The target is a HIT domain-containing protein from Betaproteobacteria.

Target sequence: MTTVTGCPLCETPGGRLVFEGAKLRVVHAQEEGFPAFYRVVWQDHAAEFSDLDAADRVLCMEAVVRVEQCLRDALAPTKLNIAALGNMVAHLHWHVIARFDWDSHFPGSVWAAVQRTAPAERVAAVQALLPQAEADMVRRLATLA

Starting minibinder sequence: RVRLIAKIKFRKNGEDIEAYVFYFGDDDDDDDAVYEYAVWYDNKAYLFETREEMIAFLKELLR

The predicted pose of the binder on its target:
């Protein structure tokens, strides 16, 4: 088990905890304008994805896929975005973000320029479906080896 | 398939709270599924293998 002092993902969950496993966790990130913004966070402080052994890489990506599938099933988004960047926080984590053509940045990335104000009623409709998506996530992640 | 089978409204510590009960057992693609039910409450999903375990959790929640 590896931790780094001052790393926000070592010292905090990195968002609202949805699933806690031995090797990874899933959190909901509070990102204004993006009601369905999740992170798959590796528990140990790993700097790069290639630092994981092959079995752990497969486990990590399988978790990402299951989160993606739950969001697709519950929310029917325009697209899913999957990304690992790490320039701000080096601790290995994968964003899994449901994107809608009405969201504030579409078709740009969530880190690009704002394009519009997301309609409040559409945001609220997505928020209302998150309990279903998250129950499905916890169920489908609980069987991860 | 995840199905919402109940939505429960109650008061706890002076707040109006909701809990959602989900059922997973209709999914043909989930041959190895252990969990049949979930309760989503206070931004967390709790899993249960049986209806009886799920109901026991709800009874404690609503006390």
């Amino acid at each position: 088990m590896t931790t780094v002092t001052g790393c926000p993902l070592c010292e905090t969950p990195g968002g609202r905890l949805v699933f806690e496993g031995a090797k990874l966790r899933v959190v909901h990130a509070q990102e204004e304008g993006f009601p369905a913004f999740y992170r798959v966070v590796w528990q140990d402080h790993a700097a790069e994805f290639s630092d994981l052994d092959a079995a752990d890489r497969v486990l990590c990506m399988e978790a990402v896929v299951r989160v993606e599938q739950c969001l697709r099933d519950a929310l029917a988004p325009t697209k899913l975005n999957i990304a690992a960047l790490g320039n701000m926080v080096a601790h290995l984590h994968w964003h899994v973000i449901a994107r809608f053509d009405w969201d504030s940045h579409f078709p740009g990335s969530v880190w690009a320029a704002v394009q519009r104000t997301a309609p409040a009623e559409r945001v609220a409709a997505v928020q209302a479906l998150l309990p279903q998506a998250e129950a499905d996530m916890v169920r489908r992640l609980a069987t991860l080896a | 398939r995840v199905r919402l089978i109940a939505k429960i409204k109650f008061r706890k510590n002076g707040e109006d709270i909701e809990a959602y009960v989900f059922y997973f057992g209709d999914d043909d693609d989930d041959d190895d599924a252990v969990y049949e039910y979930a309760v989503w409450y206070d931004n967390k999903a709790y899993l249960f293998e049986t209806r009886e375990e799920m109901i026991a959790f709800l009874k404690e929640l609503l006390r």

Every structure here is a computed model of the two proteins together, and every binding outcome is a prediction, not a measurement.

What happens when the starting binder, our first reference, takes the substitutions F24L and D27F?

Prediction: The modelled interaction gets weaker, so the reference stays. In a binder loop, Phe24 lies against the target's Ala135 and Arg139, whereas the smaller leucine reaches only Arg139. Nearby, Phe27 rests on that arginine, which Asp27 only grazed, but the added contact apparently does not compensate.

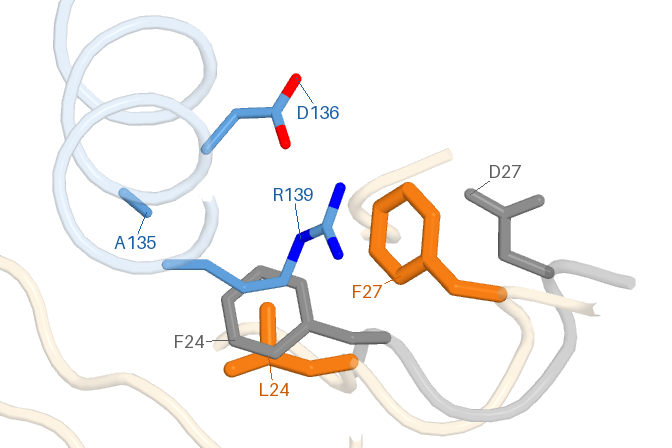
F24L and D27F beside target Ala135, Asp136 and Arg139, with old side chains gray, new ones orange and target residues blue. Here and below, any dashes link polar atoms that lie close in one sampled model; only those that persist from model to model count as bonds in the text.

How does the binder fare with F22Q and N43Y?

Prediction: Computed affinity falls sharply, and both are dropped. Phe22, on the binder's second strand, covers Pro131, Gln132 and Ala135 of a target helix, while loop residue Asn43 meets target Arg16. The variant cannot be placed reliably, so its contacts are unknown, though polar glutamine seems a poor match for that largely nonpolar helix patch.

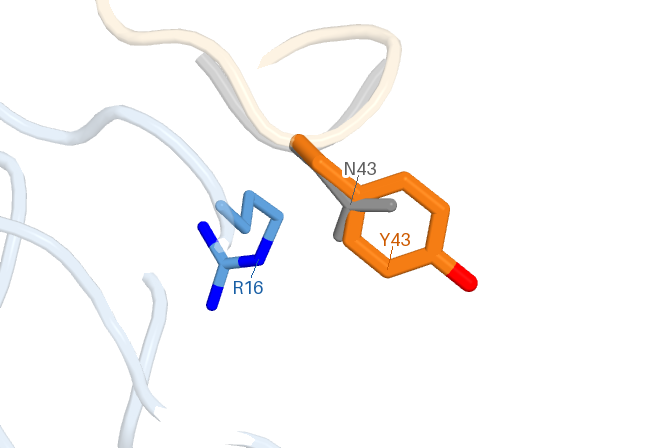
N43Y near target Arg16, with the variant laid onto the reference pose.

What do A33N and N43G do to the interaction?

Prediction: The binder is expected to bind more tightly, and this variant becomes the reference. Its loop residue Asn33 reaches target Arg139, where alanine had no lasting contact. Gly43 gives up asparagine's packing against target Arg16 but keeps the backbone hydrogen bond, and binder Trp40 gains a hydrogen bond to target Glu134. Glycine may let the loop settle more comfortably, although either substitution could be responsible.

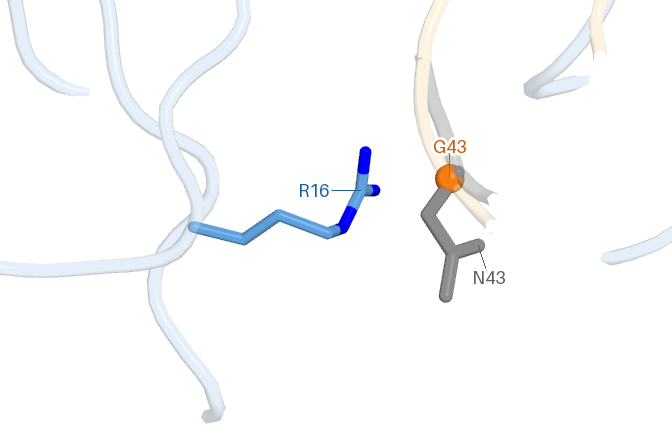
N43G beside target Arg16.

Where do Y20F and A45I lead?

Prediction: The modelled interaction gets much weaker, and neither is kept. The binder shifts: its strand position 20 moves from target Pro131 to Ala120, Glu121 and Ala124, and position 45, on the fourth strand, moves from target Ala135 and Val138 to Gln127 and Ala128. The hydrogen bonds from binder Trp40 and Gly43 disappear. Branched isoleucine may simply not fit where alanine's methyl group sat.

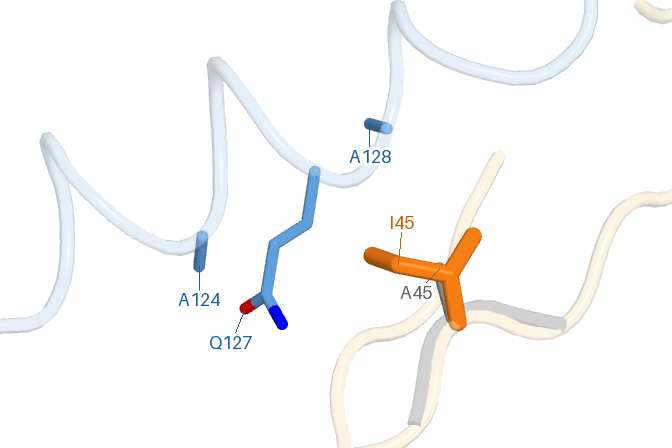
A45I with target Ala124, Gln127 and Ala128, the old binder laid onto the new pose.

What is the effect of D42N with R51E?

Prediction: Computed affinity is essentially unchanged, and the reference stands. Binder position 42 is in a loop and position 51 in the helix. Neither engages the target consistently before or after, which probably explains why altering their charges matters so little.

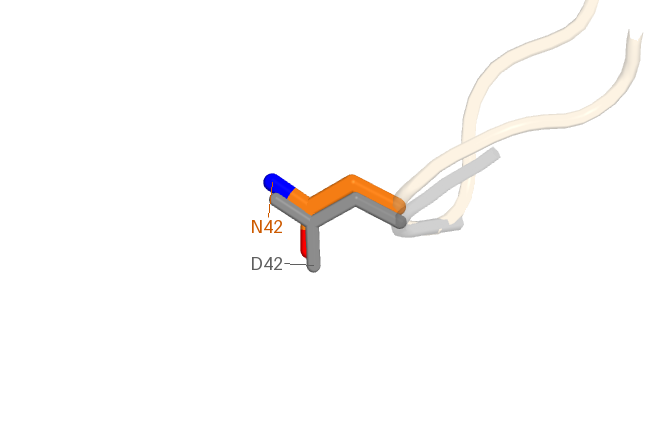
D42N, with no target residue close enough to be drawn.

How about K7V together with V34P?

Prediction: This step is computed to be favorable, and both substitutions enter the reference. Position 7, on the binder's first strand, has no stable target contact either way, and Pro34 only brushes target Thr143, where valine made no regular contact. The gains appear next door: binder Asn33 adds a hydrogen bond to the backbone of target Arg139 and leans on Thr143, while binder Tyr35 regains its starting contact with target Ala142. Proline restricts the backbone and may hold this loop in a useful shape, though it is not tested alone.

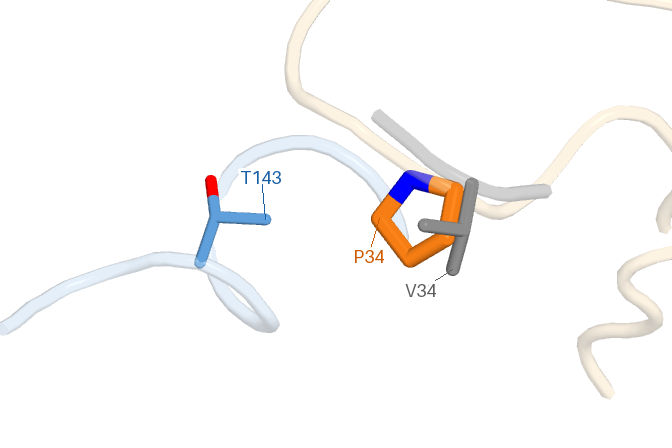
V34P next to target Thr143.

What comes of F22W and A45S?

Prediction: The variant is expected to bind far more weakly and is set aside. Binder Trp22 touches the same target residues as phenylalanine, Pro131, Gln132 and Ala135, while Ser45 keeps target Val138 but loses Ala135. That modest difference hardly explains so large a drop. A bulkier ring, or a hydroxyl in a snug nonpolar spot, may be costly.

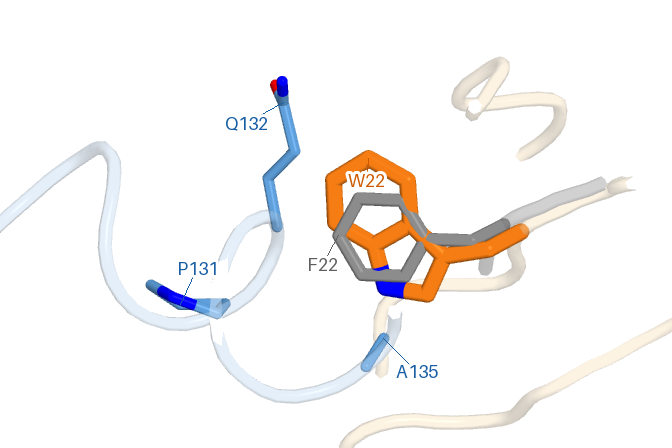
F22W against target Pro131, Gln132 and Ala135.

How does the pairing of R1N and F24M turn out?

Prediction: Modelled affinity falls, leaving the reference in place. Binder Arg1 forms a salt bridge with target Asp73 that neutral asparagine cannot make. Met24, like leucine earlier, holds target Arg139 but lets go of Ala135. Either loss could outweigh a new backbone hydrogen bond between binder Val2 and target Gln132.

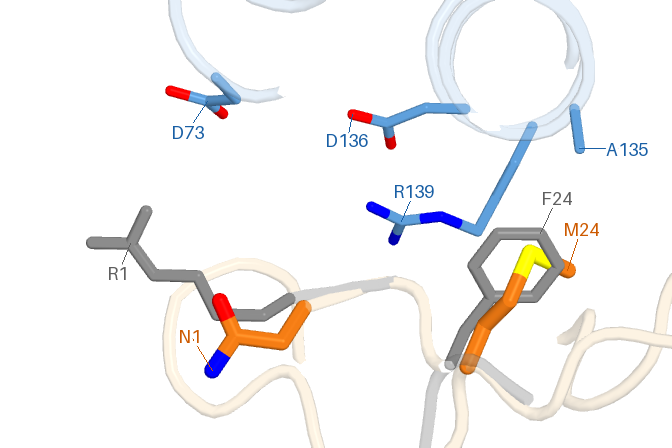
F24M and R1N with target Asp73, Ala135, Asp136 and Arg139.

What if the binder carries N33D and L47F?

Prediction: The pair is computed to be strongly unfavorable and is discarded. No dependable bound arrangement emerges. In the reference, Leu47 on the binder's fourth strand fits against target Val138 and Arg139, where a rigid ring could crowd the helix. Aspartate also lacks the side-chain hydrogen bond donor that binder Asn33 may offer the Arg139 backbone.

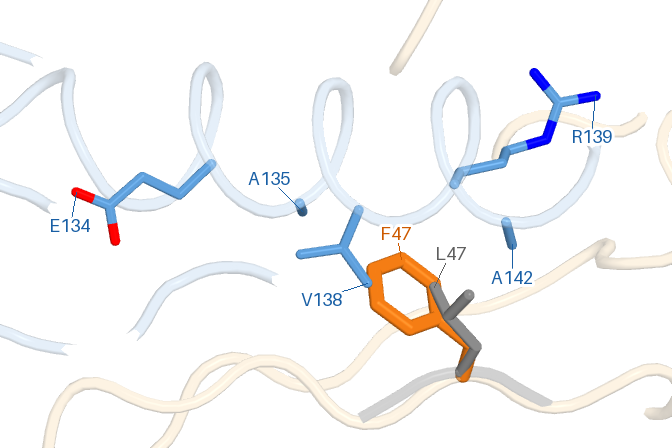
L47F laid onto the reference pose, among target Glu134, Ala135, Val138, Arg139 and Ala142.

Which way do R1E and F24Y move the design?

Prediction: The modelled interaction weakens, so neither carries forward. Binder Tyr24 preserves the packing against target Ala135 and Arg139 and even adds a hydrogen bond to the Ala135 backbone. Glu1, however, loses the salt bridge to target Asp73 and carries the same charge as that aspartate. The charge reversal is a plausible cause, but tyrosine may have a cost of its own.

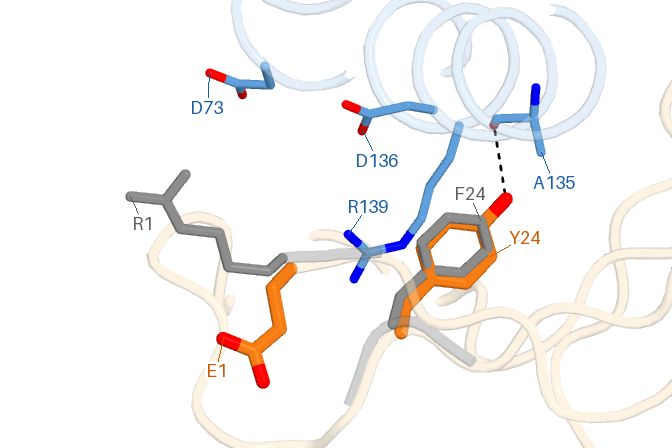
F24Y and R1E with target Asp73, Ala135, Asp136 and Arg139.

What follows from two glutamines, N33Q and L47Q?

Prediction: Computed affinity drops steeply, and the reference is retained. The variant's position is too uncertain for its contacts to be read. At binder position 47, glutamine would bring a polar amide against the target's nonpolar Val138. At position 33, its extra length could spoil the hydrogen bond to target Arg139.

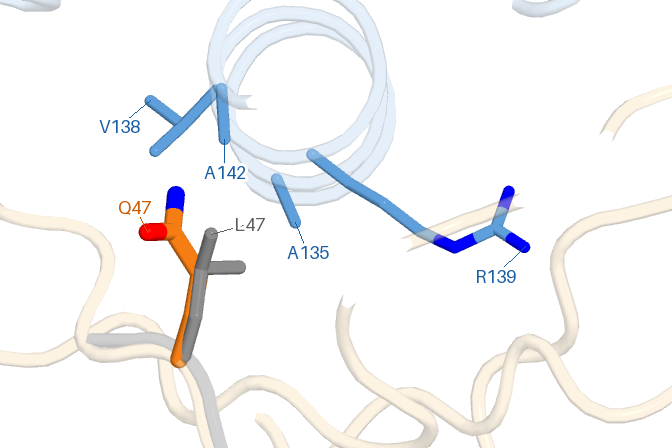
L47Q laid onto the reference pose, near target Ala135, Val138, Arg139 and Ala142.

How does F24Y behave alongside G43A?

Prediction: Much weaker binding is expected, and the pair is rejected. The model finds no convincing placement. Tyrosine did less damage when paired with R1E, which casts suspicion on binder Ala43. Glycine, and to a degree the original asparagine, can adopt backbone angles that other residues resist, and the loop facing target Arg16 may need them.

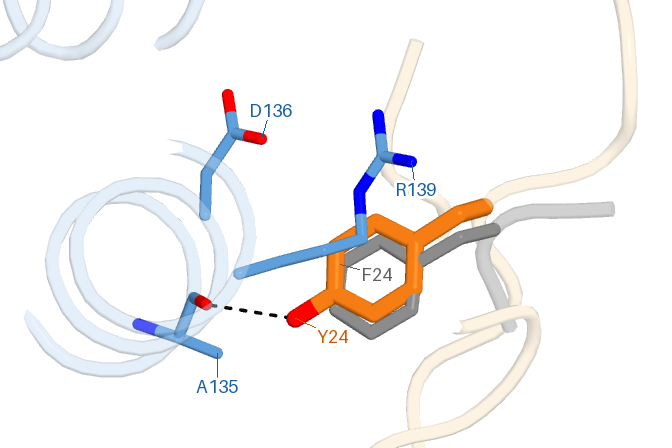
F24Y near target Ala135, Asp136 and Arg139.

What results from combining D30E and L47F?

Prediction: The modelled interaction is far weaker, with no trustworthy pose, and the reference holds. Binder loop residue Asp30 only skims target Arg139 and Thr143, and glutamate preserves its charge. With L47F now present in two large losses, the ring beside target Val138 is the likelier cause.

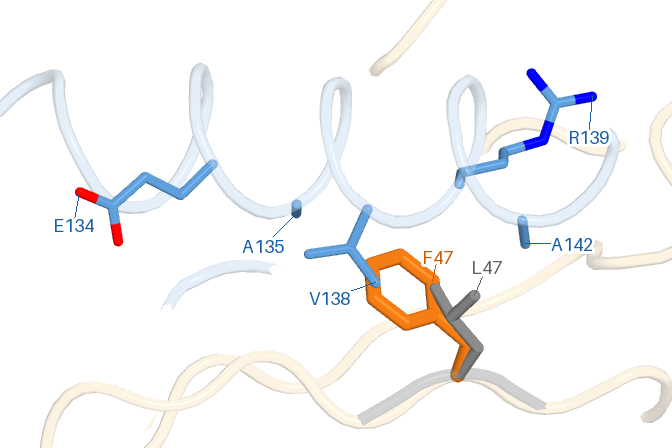
L47F overlaid on the reference pose, with target Glu134, Ala135, Val138, Arg139 and Ala142.

And what about two isoleucines, Y20I and L47I?

Prediction: Expected affinity stays about level, and the reference is not replaced. Binder Ile20 still meets target Pro131, and Ile47 still meets Val138 and Arg139, suggesting that both sites accept this aliphatic side chain. Binder Asn33 loses its contact with target Thr143, and Trp40 its hydrogen bond to target Glu134, with no evident net cost.

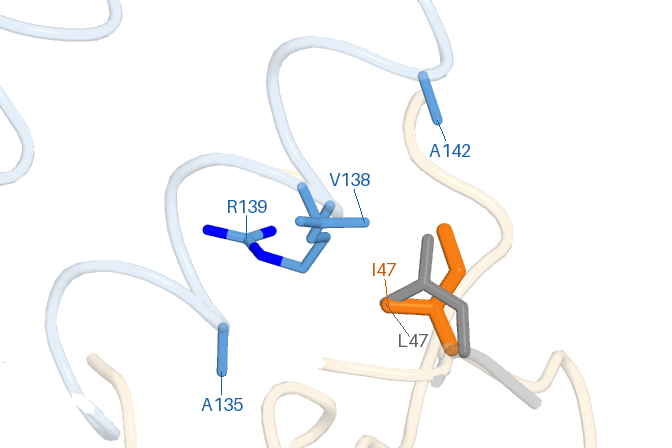
L47I beside target Ala135, Val138, Arg139 and Ala142.

How does the design respond to F24N and A45T?

Prediction: This step is computed to be highly unfavorable and is not adopted. Without a reliable complex, the explanation rests on the old contacts. Asparagine removes the binder ring that spans target Ala135 and Arg139, and threonine adds both bulk and polarity where binder Ala45 approaches Ala135 and Val138.

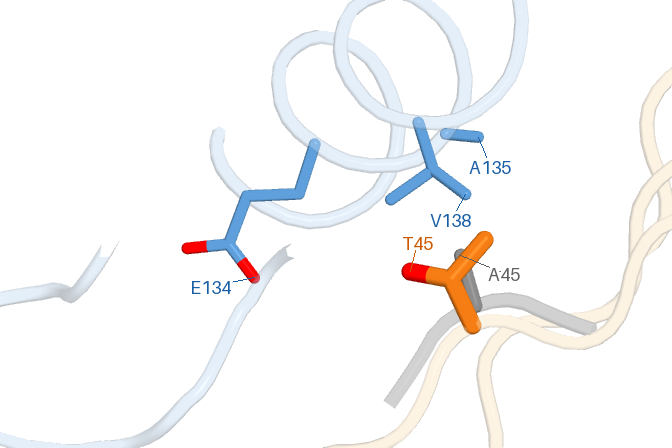
A45T laid onto the reference pose, by target Glu134, Ala135 and Val138.

What does F22Q do in the company of D28P?

Prediction: Modelled affinity falls a long way, and both are left behind. As in the earlier step with F22Q, the binder finds no well-defined position. Its loop residue Asp28 has no persistent target contact in the reference, so losing the ring over target Pro131 and Ala135 is the simpler explanation, although proline could also distort the loop.

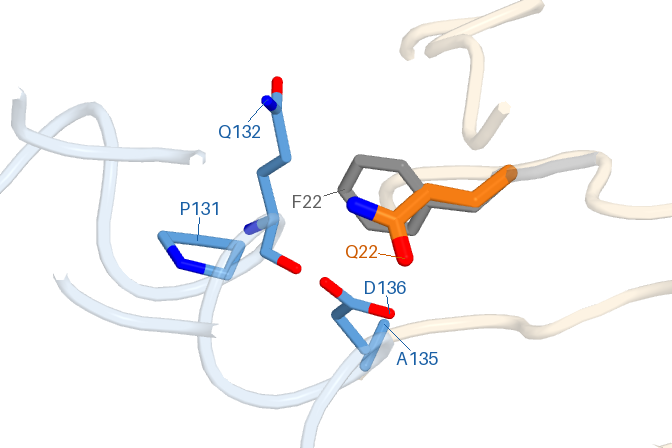
F22Q laid onto the reference pose, with target Pro131, Gln132, Ala135 and Asp136.

What changes with F24R and G43S?

Prediction: The binder is computed to bind much more weakly, so the reference remains. Its placement is unresolved, but binder Arg24 would put a positive charge near the target's positive Arg139. Serine, like alanine, may also strain the binder loop that hydrogen bonds to target Arg16.

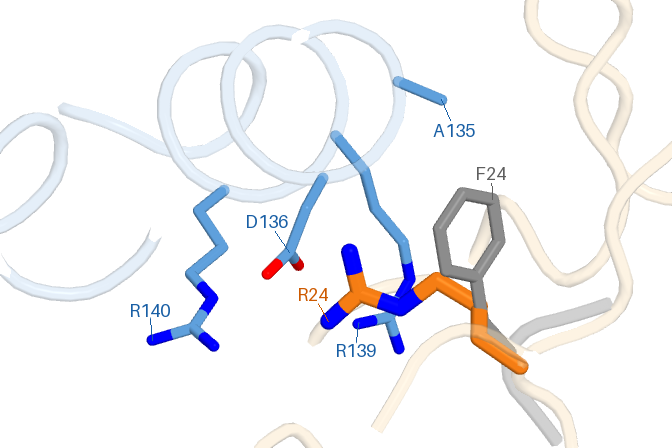
F24R laid onto the reference pose, near target Ala135, Asp136, Arg139 and Arg140.

How do V2I and D31P play out?

Prediction: Computed affinity rises, and the variant becomes the reference. Binder Ile2 sits against target Gln132 and Asp136, as valine did, and loop position 31 has no sustained target contact as either aspartate or proline. These contacts do not explain the gain. Isoleucine may fill its space more fully, or proline may steady the aspartate-rich loop.

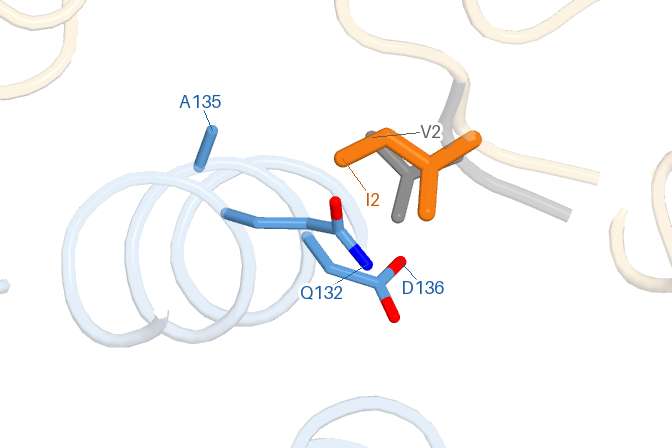
V2I beside target Gln132, Ala135 and Asp136.

That variant is the best design overall. It carries V2I, K7V, D31P, A33N, V34P and N43G, has a confidently modelled interface, and is predicted to bind far more tightly than the starting binder.

Final sequence: RIRLIAVIKFRKNGEDIEAYVFYFGDDDDDPDNPYEYAVWYDGKAYLFETREEMIAFLKELLR

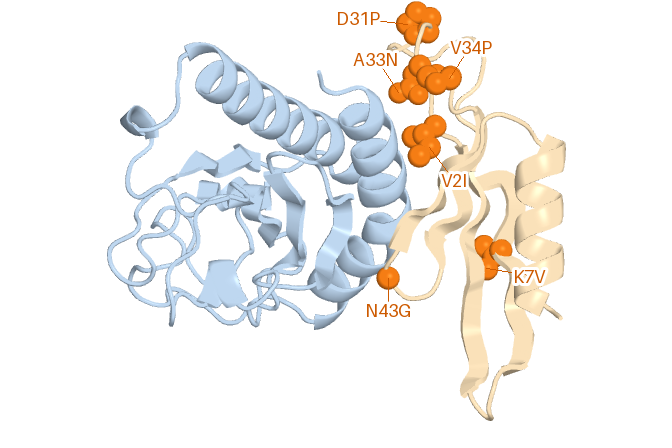
The whole final complex, with the target pale blue, the binder pale orange and side chains that differ from the start as orange spheres.

For this target, the predictions favor a closely fitted, mostly nonpolar surface along its helix from Pro131 to Thr143. On the binder, that means phenylalanine at 22 and 24, a small alanine at 45, and leucine or isoleucine at 47. Around them, binder Ile2 meets target Gln132 and Asp136, while Trp40 and either tyrosine or isoleucine at 20 cover target Pro131.

The models also favor polar contacts from the loops. In the best design, target Arg139 forms a salt bridge with binder Asp28 and hydrogen bonds with Asp30, Asn33 and Tyr35, in a loop that prolines at 31 and 34 may help shape. Glycine suits binder position 43, with its backbone hydrogen bond to target Arg16.

Because the substitutions came in pairs, individual blame is an inference. Still, the predictions argue against giving the binder glutamine or tryptophan at 22, anything larger than alanine at 45, phenylalanine or glutamine at 47, or alanine, serine or tyrosine at 43. Every step that replaces its Phe24, Asn33 or Arg1 also lowers predicted affinity.